Student: This site on the YcfA-like protein mixes greasy helical side chains with charges of both signs, beside a polar loop. How does a nanobody cover the greasy parts without leaving polar groups stranded?

The target sequence is: MSRLPTLSGRELVSILQRLGYAVVRQRGSHMRLRHPTDPSRKPTTVPDHRELKPGTLHAILRDAALTVEQLREML

The starting nanobody is: DVQLQESGGGLVQAGGSLRLSCAASGSGVKIYIMGWWRQAPGKEREFVARIFGESDTYLADSVKGRFTISIDSAENTLALQMNRLKPEDTAVYYCFAVSRDLYWGQGTQVTVSS

The predicted pose of the binder on its target:
Amino acid sequence: MSRLPTLSGRELVSILQRLGYAVVRQRGSHMRLRHPTDPSRKPTTVPDHRELKPGTLHAILRDAALTVEQLREML
Amino acid sequence: DVQLQESGGGLVQAGGSLRLSCAASGSGVKIYIMGWWRQAPGKEREFVARIFGESDTYLADSVKGRFTISIDSAENTLALQMNRLKPEDTAVYYCFAVSRDLYWGQGTQVTVSS
């Protein structure tokens, strides 16, 4: 199994935007993202942290329909 | 930069088949995802299908079992096989690609007559 990469919230938002997500609002340190067209990519919230906690990263990947390996390929 | 060229659209009778193609060209950037969305007159864009790499596919519920998506990664050529077409499949079909950025084609018209 691939180990989780270490990345910031902003780095993950950049990857999600390449997948077609849009940032639809920000409340404090949390950015809300939606994909306007792809139903497999559910809405998700990304904290603007320097290093995302593993549980948070896994939840976001699940929302976005990305595997850890696919995330690594896009880094 | 990535340039996308769709082909294969046209007029077909309900129950018929069409095969759309999308050729990706440009500088030597890696393409991670290719796919299709469509838009019928007066409607919002609708996701159709995408493929990550050569085997991780997802198709919208409205086309599952009827459409198949595939890619030749060596040539960056995407195909959408559309079978058992219905009048509600009538739309402009747009190819998209994910690389460093998100890229779109100009679209190809598919018209399904009843």
């Amino acid at each position: 199994m691939s180990r989780l990469p270490t990345l910031s919230g902003r780095e993950l938002v950049s990857i999600l935007q390449r997948l077609g997500y849009a940032v639809v609002r920000q409340r404090g340190s949390h950015m809300r993202l939606r994909h306007p067209t792809d139903p497999s990519r559910k809405p998700t919230t990304v904290p603007d942290h320097r290093e995302l906690k593993p549980g948070t990263l896994h939840a976001i990947l699940r929302d976005a329909a990305l595997t850890v390996e696919q995330l690594r390929e896009m880094l | 930069d990535v340039q996308l060229q769709e082909s294969g659209g046209g007029l077909v009778q309900a129950g018929g088949s069409l095969r759309l193609s999308c050729a990706a060209s440009g500088s030597g950037v890696k393409i991670y995802i290719m796919g299709w969305w469509r838009q019928a007159p007066g409607k919002e864009r609708e996701f159709v299908a995408r493929i990550f790499g050569e085997s991780d596919t997802y198709l919208a519920d409205s086309v599952k079992g009827r459409f198949t998506i595939s890619i030749d990664s060596a040539e960056n050529t995407l195909a959408l096989q559309m079978n058992r077409l219905k009048p509600e499949d009538t739309a402009v079909y747009y190819c998209f690609a994910v690389s460093r950025d998100l890229y779109w084609g100009q679209g190809t018209q598919v018209t399904v007559s009843s």

Tutor: It begins with Y32 and F52 against the target's helices, F47 and Y58 on the loop, and CDR3 beside target R18. All structures and binding changes here are computed, not measured. Numbering runs sequentially along each chain, without an antibody scheme. Mutations are always in the nanobody, and each candidate is compared with the best design so far, the parent sequence.

Student: F52 in CDR2 rests on target Q70 and M74. What does F52W do?

Tutor: It ranks better and becomes the parent sequence. Tryptophan keeps those contacts, reaches target L66 and hydrogen-bonds to E73. Its larger ring and NH group probably suit this partly greasy, partly polar patch.

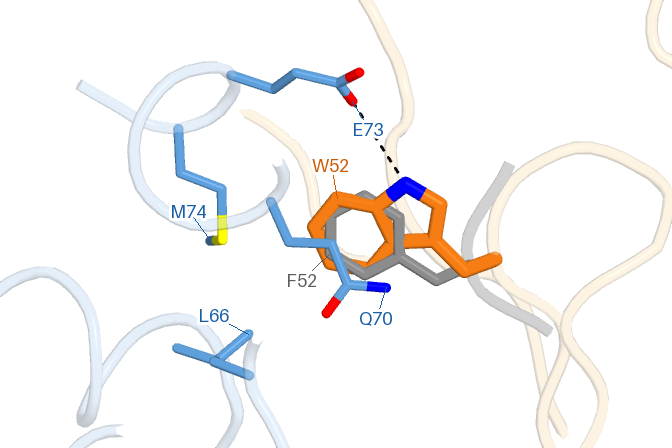
F52W beside target L66, Q70, E73 and M74, with the old side chain gray, the new orange and the target blue. Here and below, any dashes link polar atoms that lie close in one sampled model; only those that persist from model to model count as bonds in the text.

Student: Y32 in CDR1 touches target E73 and M74, while R50 in CDR2 salt-bridges to D38, hydrogen-bonds to S40 and lies against R41. What about Y32Q with R50W?

Tutor: Predicted binding is far weaker, with no reliable pose. Losing the salt bridge may matter, but the two mutations cannot be separated.

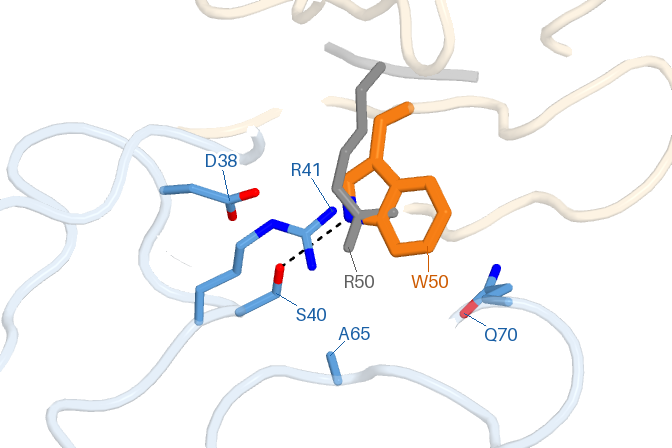
R50W with target D38, S40 and R41.

Student: E54 in CDR2 has no consistent target contact. And E54D?

Tutor: It ranks about the same, so the parent sequence stays. The shorter acid finds no steady partner either.

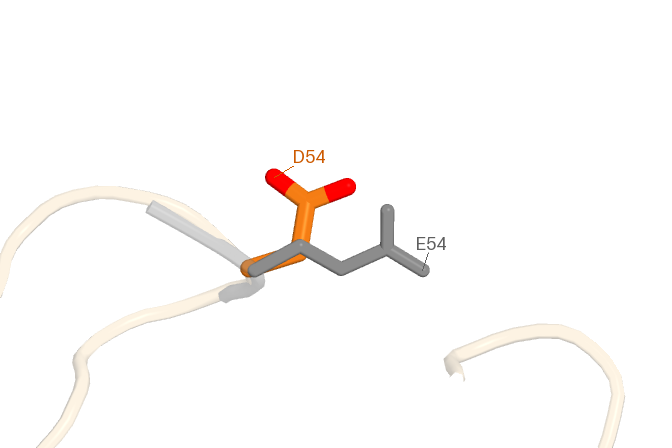
E54D, with no target residue close enough to draw.

Student: The backbone of S99 in CDR3 hydrogen-bonds to target R18. How does S99E fare?

Tutor: It is predicted to weaken binding. Glutamate only grazes R18, nanobody V98 loses target R18 and L19, and R50 stops leaning on target R41. Loop fit seems to count for more here than an opposite charge.

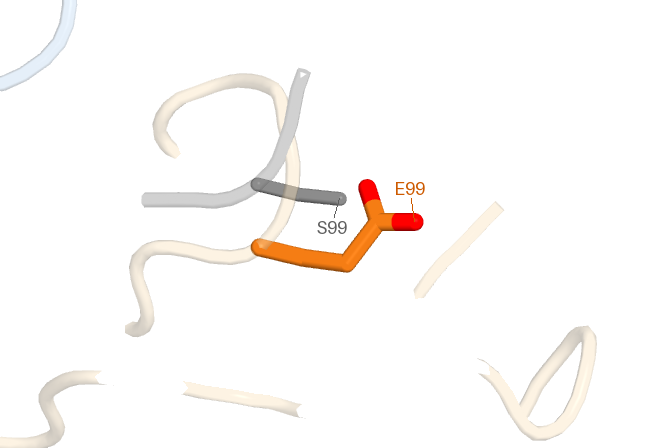
S99E, with no target residue close enough to draw.

Student: W52 covers the helical patch, and D101 in CDR3 skims target R18. What of W52F with D101E?

Tutor: That ranks far worse and cannot be placed confidently. Undoing the tryptophan plausibly contributes, though the starting design docks with phenylalanine, so this is an incomplete explanation.

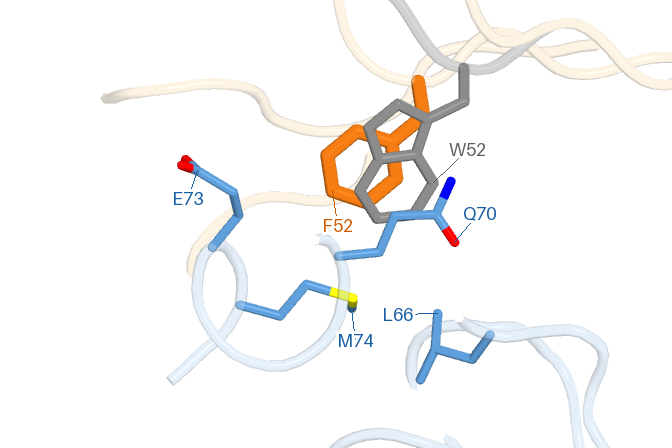
W52F with target L66, Q70, E73 and M74.

Student: Y58 in CDR2 lies on target P39 and S40, and V98 on target R18 and L19. What happens with Y58K and V98K?

Tutor: This candidate is expected to be a far weaker binder, and its pose is uncertain. Extra positive charge may be unwelcome near the target's arginines.

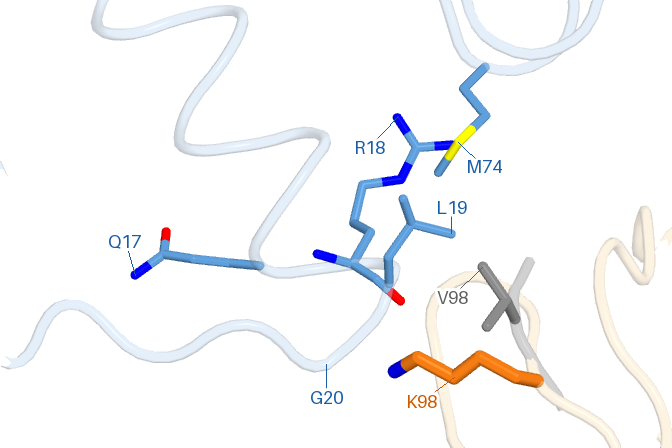
V98K with target R18, L19 and M74.

Student: Consider Y58G, at that same loop contact, with L102I in CDR3, where leucine brushes target R18 and G20.

Tutor: The pair ranks far worse, with no dependable placement. Glycine might loosen the nanobody's backbone, though neither mutation is tested alone.

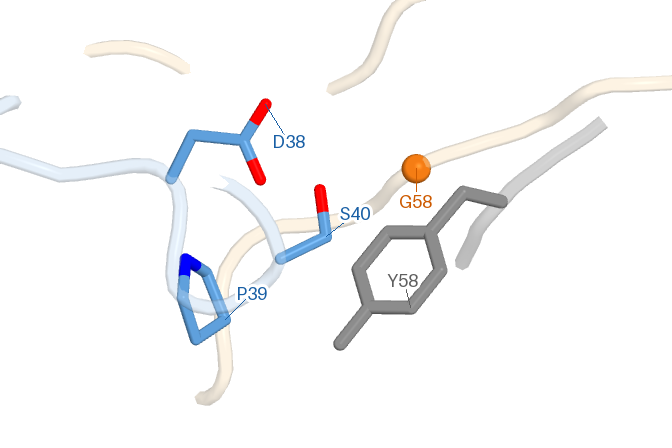
Y58G with target D38, P39 and S40.

Student: I33 in CDR1 grazes target L19 and R41, R50 pairs with target D38, and L102 sits at the rim. What about I33L, R50H and L102K?

Tutor: They are predicted to diminish binding sharply, leaving no clear pose. Histidine, shorter and mostly neutral, probably cannot replace arginine's salt bridge.

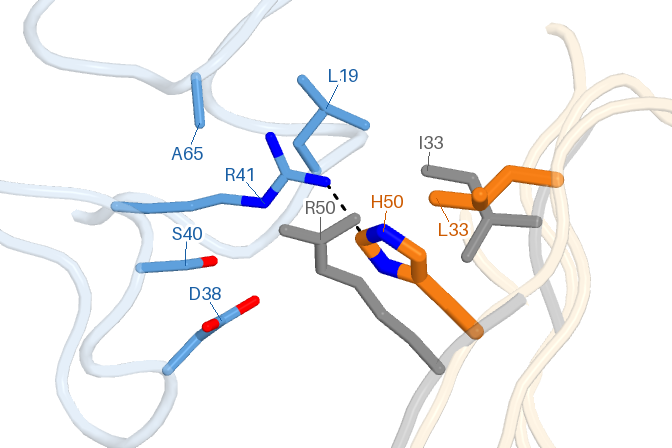
R50H and I33L with target L19, D38, S40 and R41.

Student: And Y58L, D101P and L102F, changing the contact with target P39 and S40 and two light touches on R18?

Tutor: Predicted binding is much weaker. With no trustworthy pose, the contacts do not explain why.

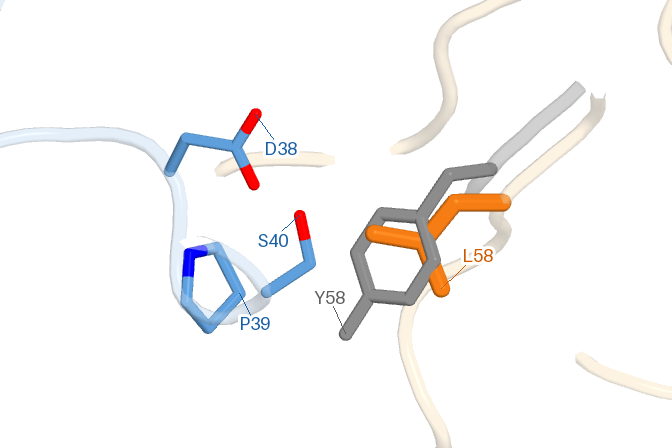
Y58L with target D38, P39 and S40.

Student: What does D101Q do alone, given that the aspartate hardly reaches target R18?

Tutor: Predicted binding is essentially unchanged, and the mutation is not kept. Glutamine grazes R18 too, suggesting the charge contributes little.

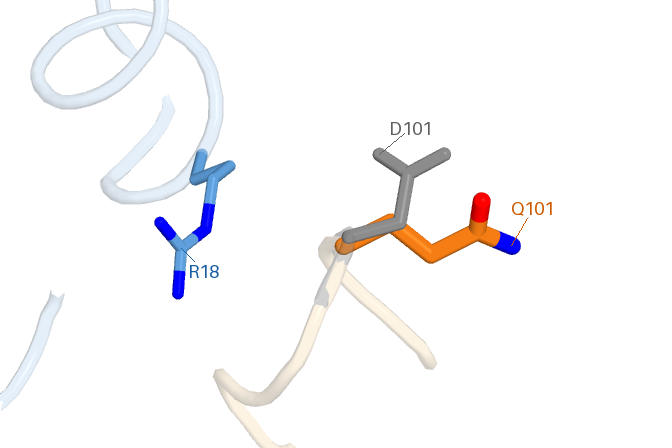
D101Q with target R18.

Student: Y32 and W52 both contact target E73 and M74, while E54 has no steady partner. How about Y32L, W52L and E54G?

Tutor: Together they rank far worse, without a settled pose. Leucine at 52 lacks tryptophan's breadth and hydrogen-bond donor, which is one possible cause.

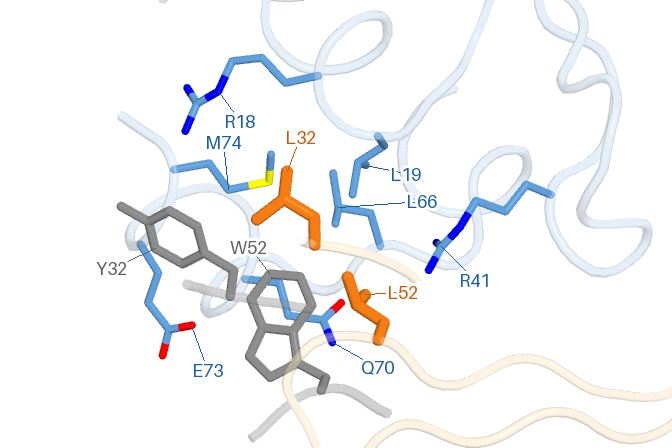
W52L and Y32L with target L66, Q70, E73 and M74.

Student: The backbones of S99 and R100 hydrogen-bond to target R18, which D101 skims. What follows from S99K, R100N and D101E?

Tutor: Predicted binding is weaker. Both hydrogen bonds go, as does the packing of V98 on target R18 and R50 on target R41, although W52 gains target L19. The side chains may be shaping how CDR3 presents its backbone.

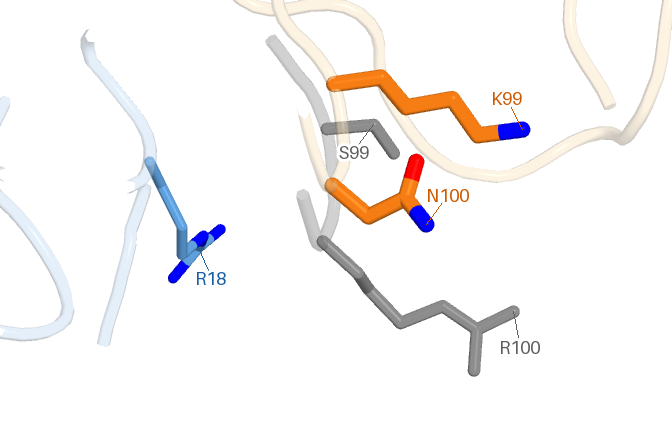
S99K and R100N with target R18.

Student: What if Y32N and W52L replace both rings over target E73 and M74?

Tutor: That is expected to be a much weaker binder, with no reliable placement. Again, leucine may leave the helical patch poorly covered.

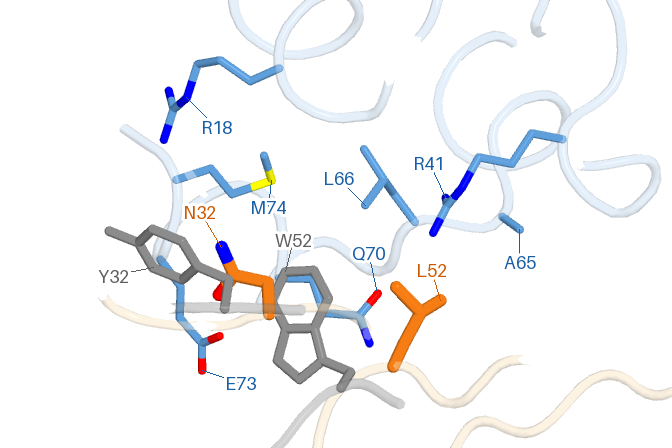
W52L and Y32N with target L66, Q70, E73 and M74.

Student: I33 only brushes target L19 and R41, and D101 target R18. What about I33E with D101P?

Tutor: The pair is predicted to strengthen binding, and both join W52 in the parent sequence. E33 forms a salt bridge with target R41, while P101 has no steady contact. Nanobody Y58 loses target P39, V98 loses target R18, and R100 nears that arginine's like charge. The new bridge plausibly outweighs these costs, though proline may also help by shaping CDR3.

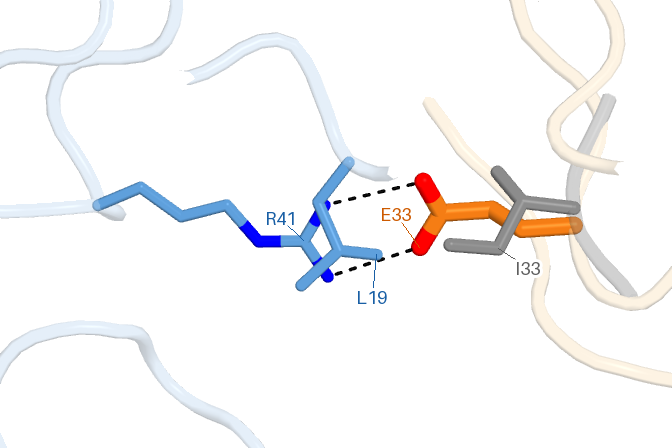
I33E with target L19 and R41.

Student: Now Y32 rests on target E73 and M74, E33 pairs with target R41, and R100 is near target R18. How do Y32Q, E33F and R100F fare?

Tutor: They rank far worse, and the pose is unresolved. Phenylalanine cannot keep the bridge to R41, which may be part of the cost.

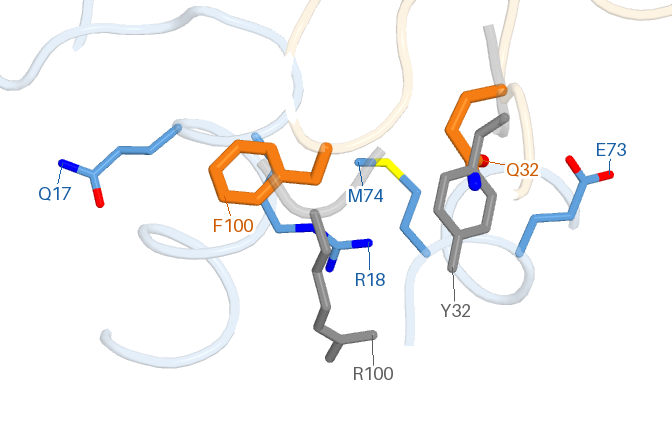
R100F and Y32Q with target Q17, R18, E73 and M74.

Student: R50 bridges to target D38, Y58 touches target S40, and L102 skims target R18 and G20. And R50M, Y58D and L102W?

Tutor: Predicted binding is far weaker, with no convincing pose. Removing a positive charge and adding an acid near target D38 probably suits that loop poorly.

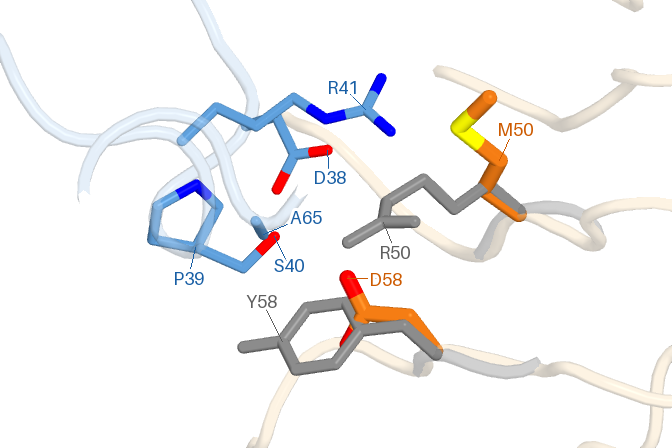
R50M and Y58D, laid onto the parent sequence's pose, with target D38, P39, S40 and R41.

Student: Y32 lies on target E73 and M74, Y58 on target S40, and E54 remains unpartnered. What about Y32N, E54D and Y58L?

Tutor: This combination is predicted to boost binding and is carried forward. N32 hydrogen-bonds to the backbone of target E73, L58 just brushes target D38 and S40, and D54 has no steady contact. Nanobody R100 gains hydrogen bonds to the backbone of target M74 and L75. Perhaps a smaller residue at 32 makes room for it, but no single mutation can take the credit.

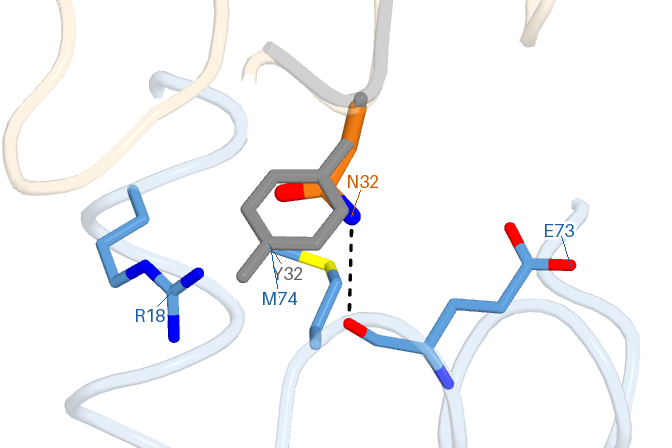
Y32N with target R18, E73 and M74.

Student: E33 pairs with target R41, and W52 covers target L66, Q70 and M74 while bonding to E73. What do E33D and W52Q do?

Tutor: They rank far worse, with no secure placement. Aspartate may fall short of R41, and glutamine offers little nonpolar surface.

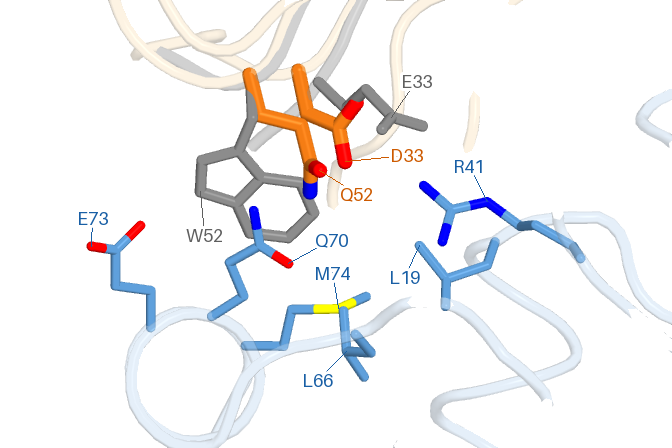
W52Q and E33D, laid onto the parent sequence's pose, with target R41, L66, Q70, E73 and M74.

Student: And W52F with S99V, at that helical patch and the backbone bond to target R18?

Tutor: They are predicted to weaken binding greatly, and no clear pose emerges. Phenylalanine cannot donate the bond to target E73, and branched valine may distort CDR3.

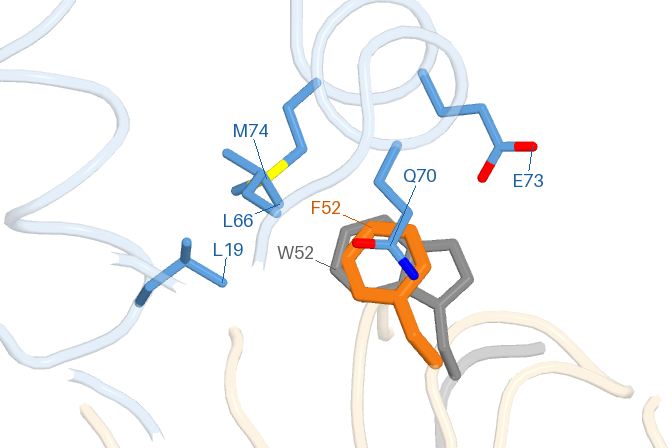
W52F with target L19, L66, Q70, E73 and M74.

Student: Which design comes out best overall?

Tutor: The one carrying Y32N, I33E, F52W, E54D, Y58L and D101P. It ranks far better than the start, and its predicted interface is confident.

Its sequence is: DVQLQESGGGLVQAGGSLRLSCAASGSGVKINEMGWWRQAPGKEREFVARIWGDSDTLLADSVKGRFTISIDSAENTLALQMNRLKPEDTAVYYCFAVSRPLYWGQGTQVTVSS

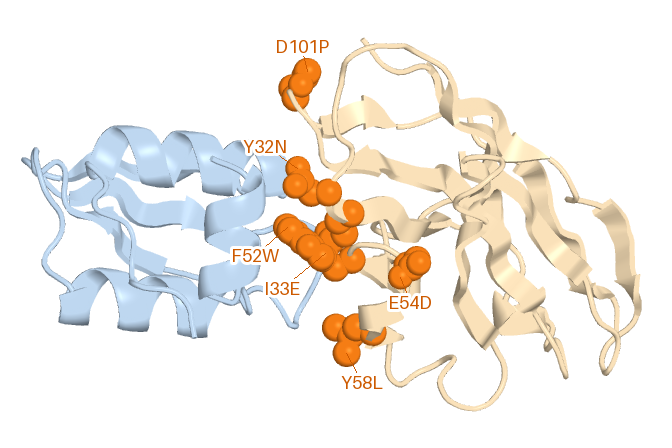
The final complex, with the target pale blue, the nanobody pale orange and the changed side chains as orange spheres.

Student: So what does this target want from a binder?

Tutor: The predictions favor tryptophan at 52, covering target L66, Q70 and M74 and bonding to E73. That is the only gain isolated by a single mutation. They also favor complementary charges at the target's loop, with glutamate at 33 facing R41 and arginine at 50 facing D38. In CDR3, they favor keeping V98 against target L19, a small serine at 99 whose backbone meets target R18, and R100 reaching the backbone of target M74 and L75.

Framework R45 and F47 on the target's loop, and D56 bonded to target Q70, complete the interface but are never varied. Positions 32 and 58 can do without rings in the final combination, although the same asparagine and leucine also appear in candidates that rank far worse. Positions 54 and 101 tolerate mild changes. The predictions argue against shrinking residue 52, putting long charged side chains at 99, or combining mutations that remove either salt bridge.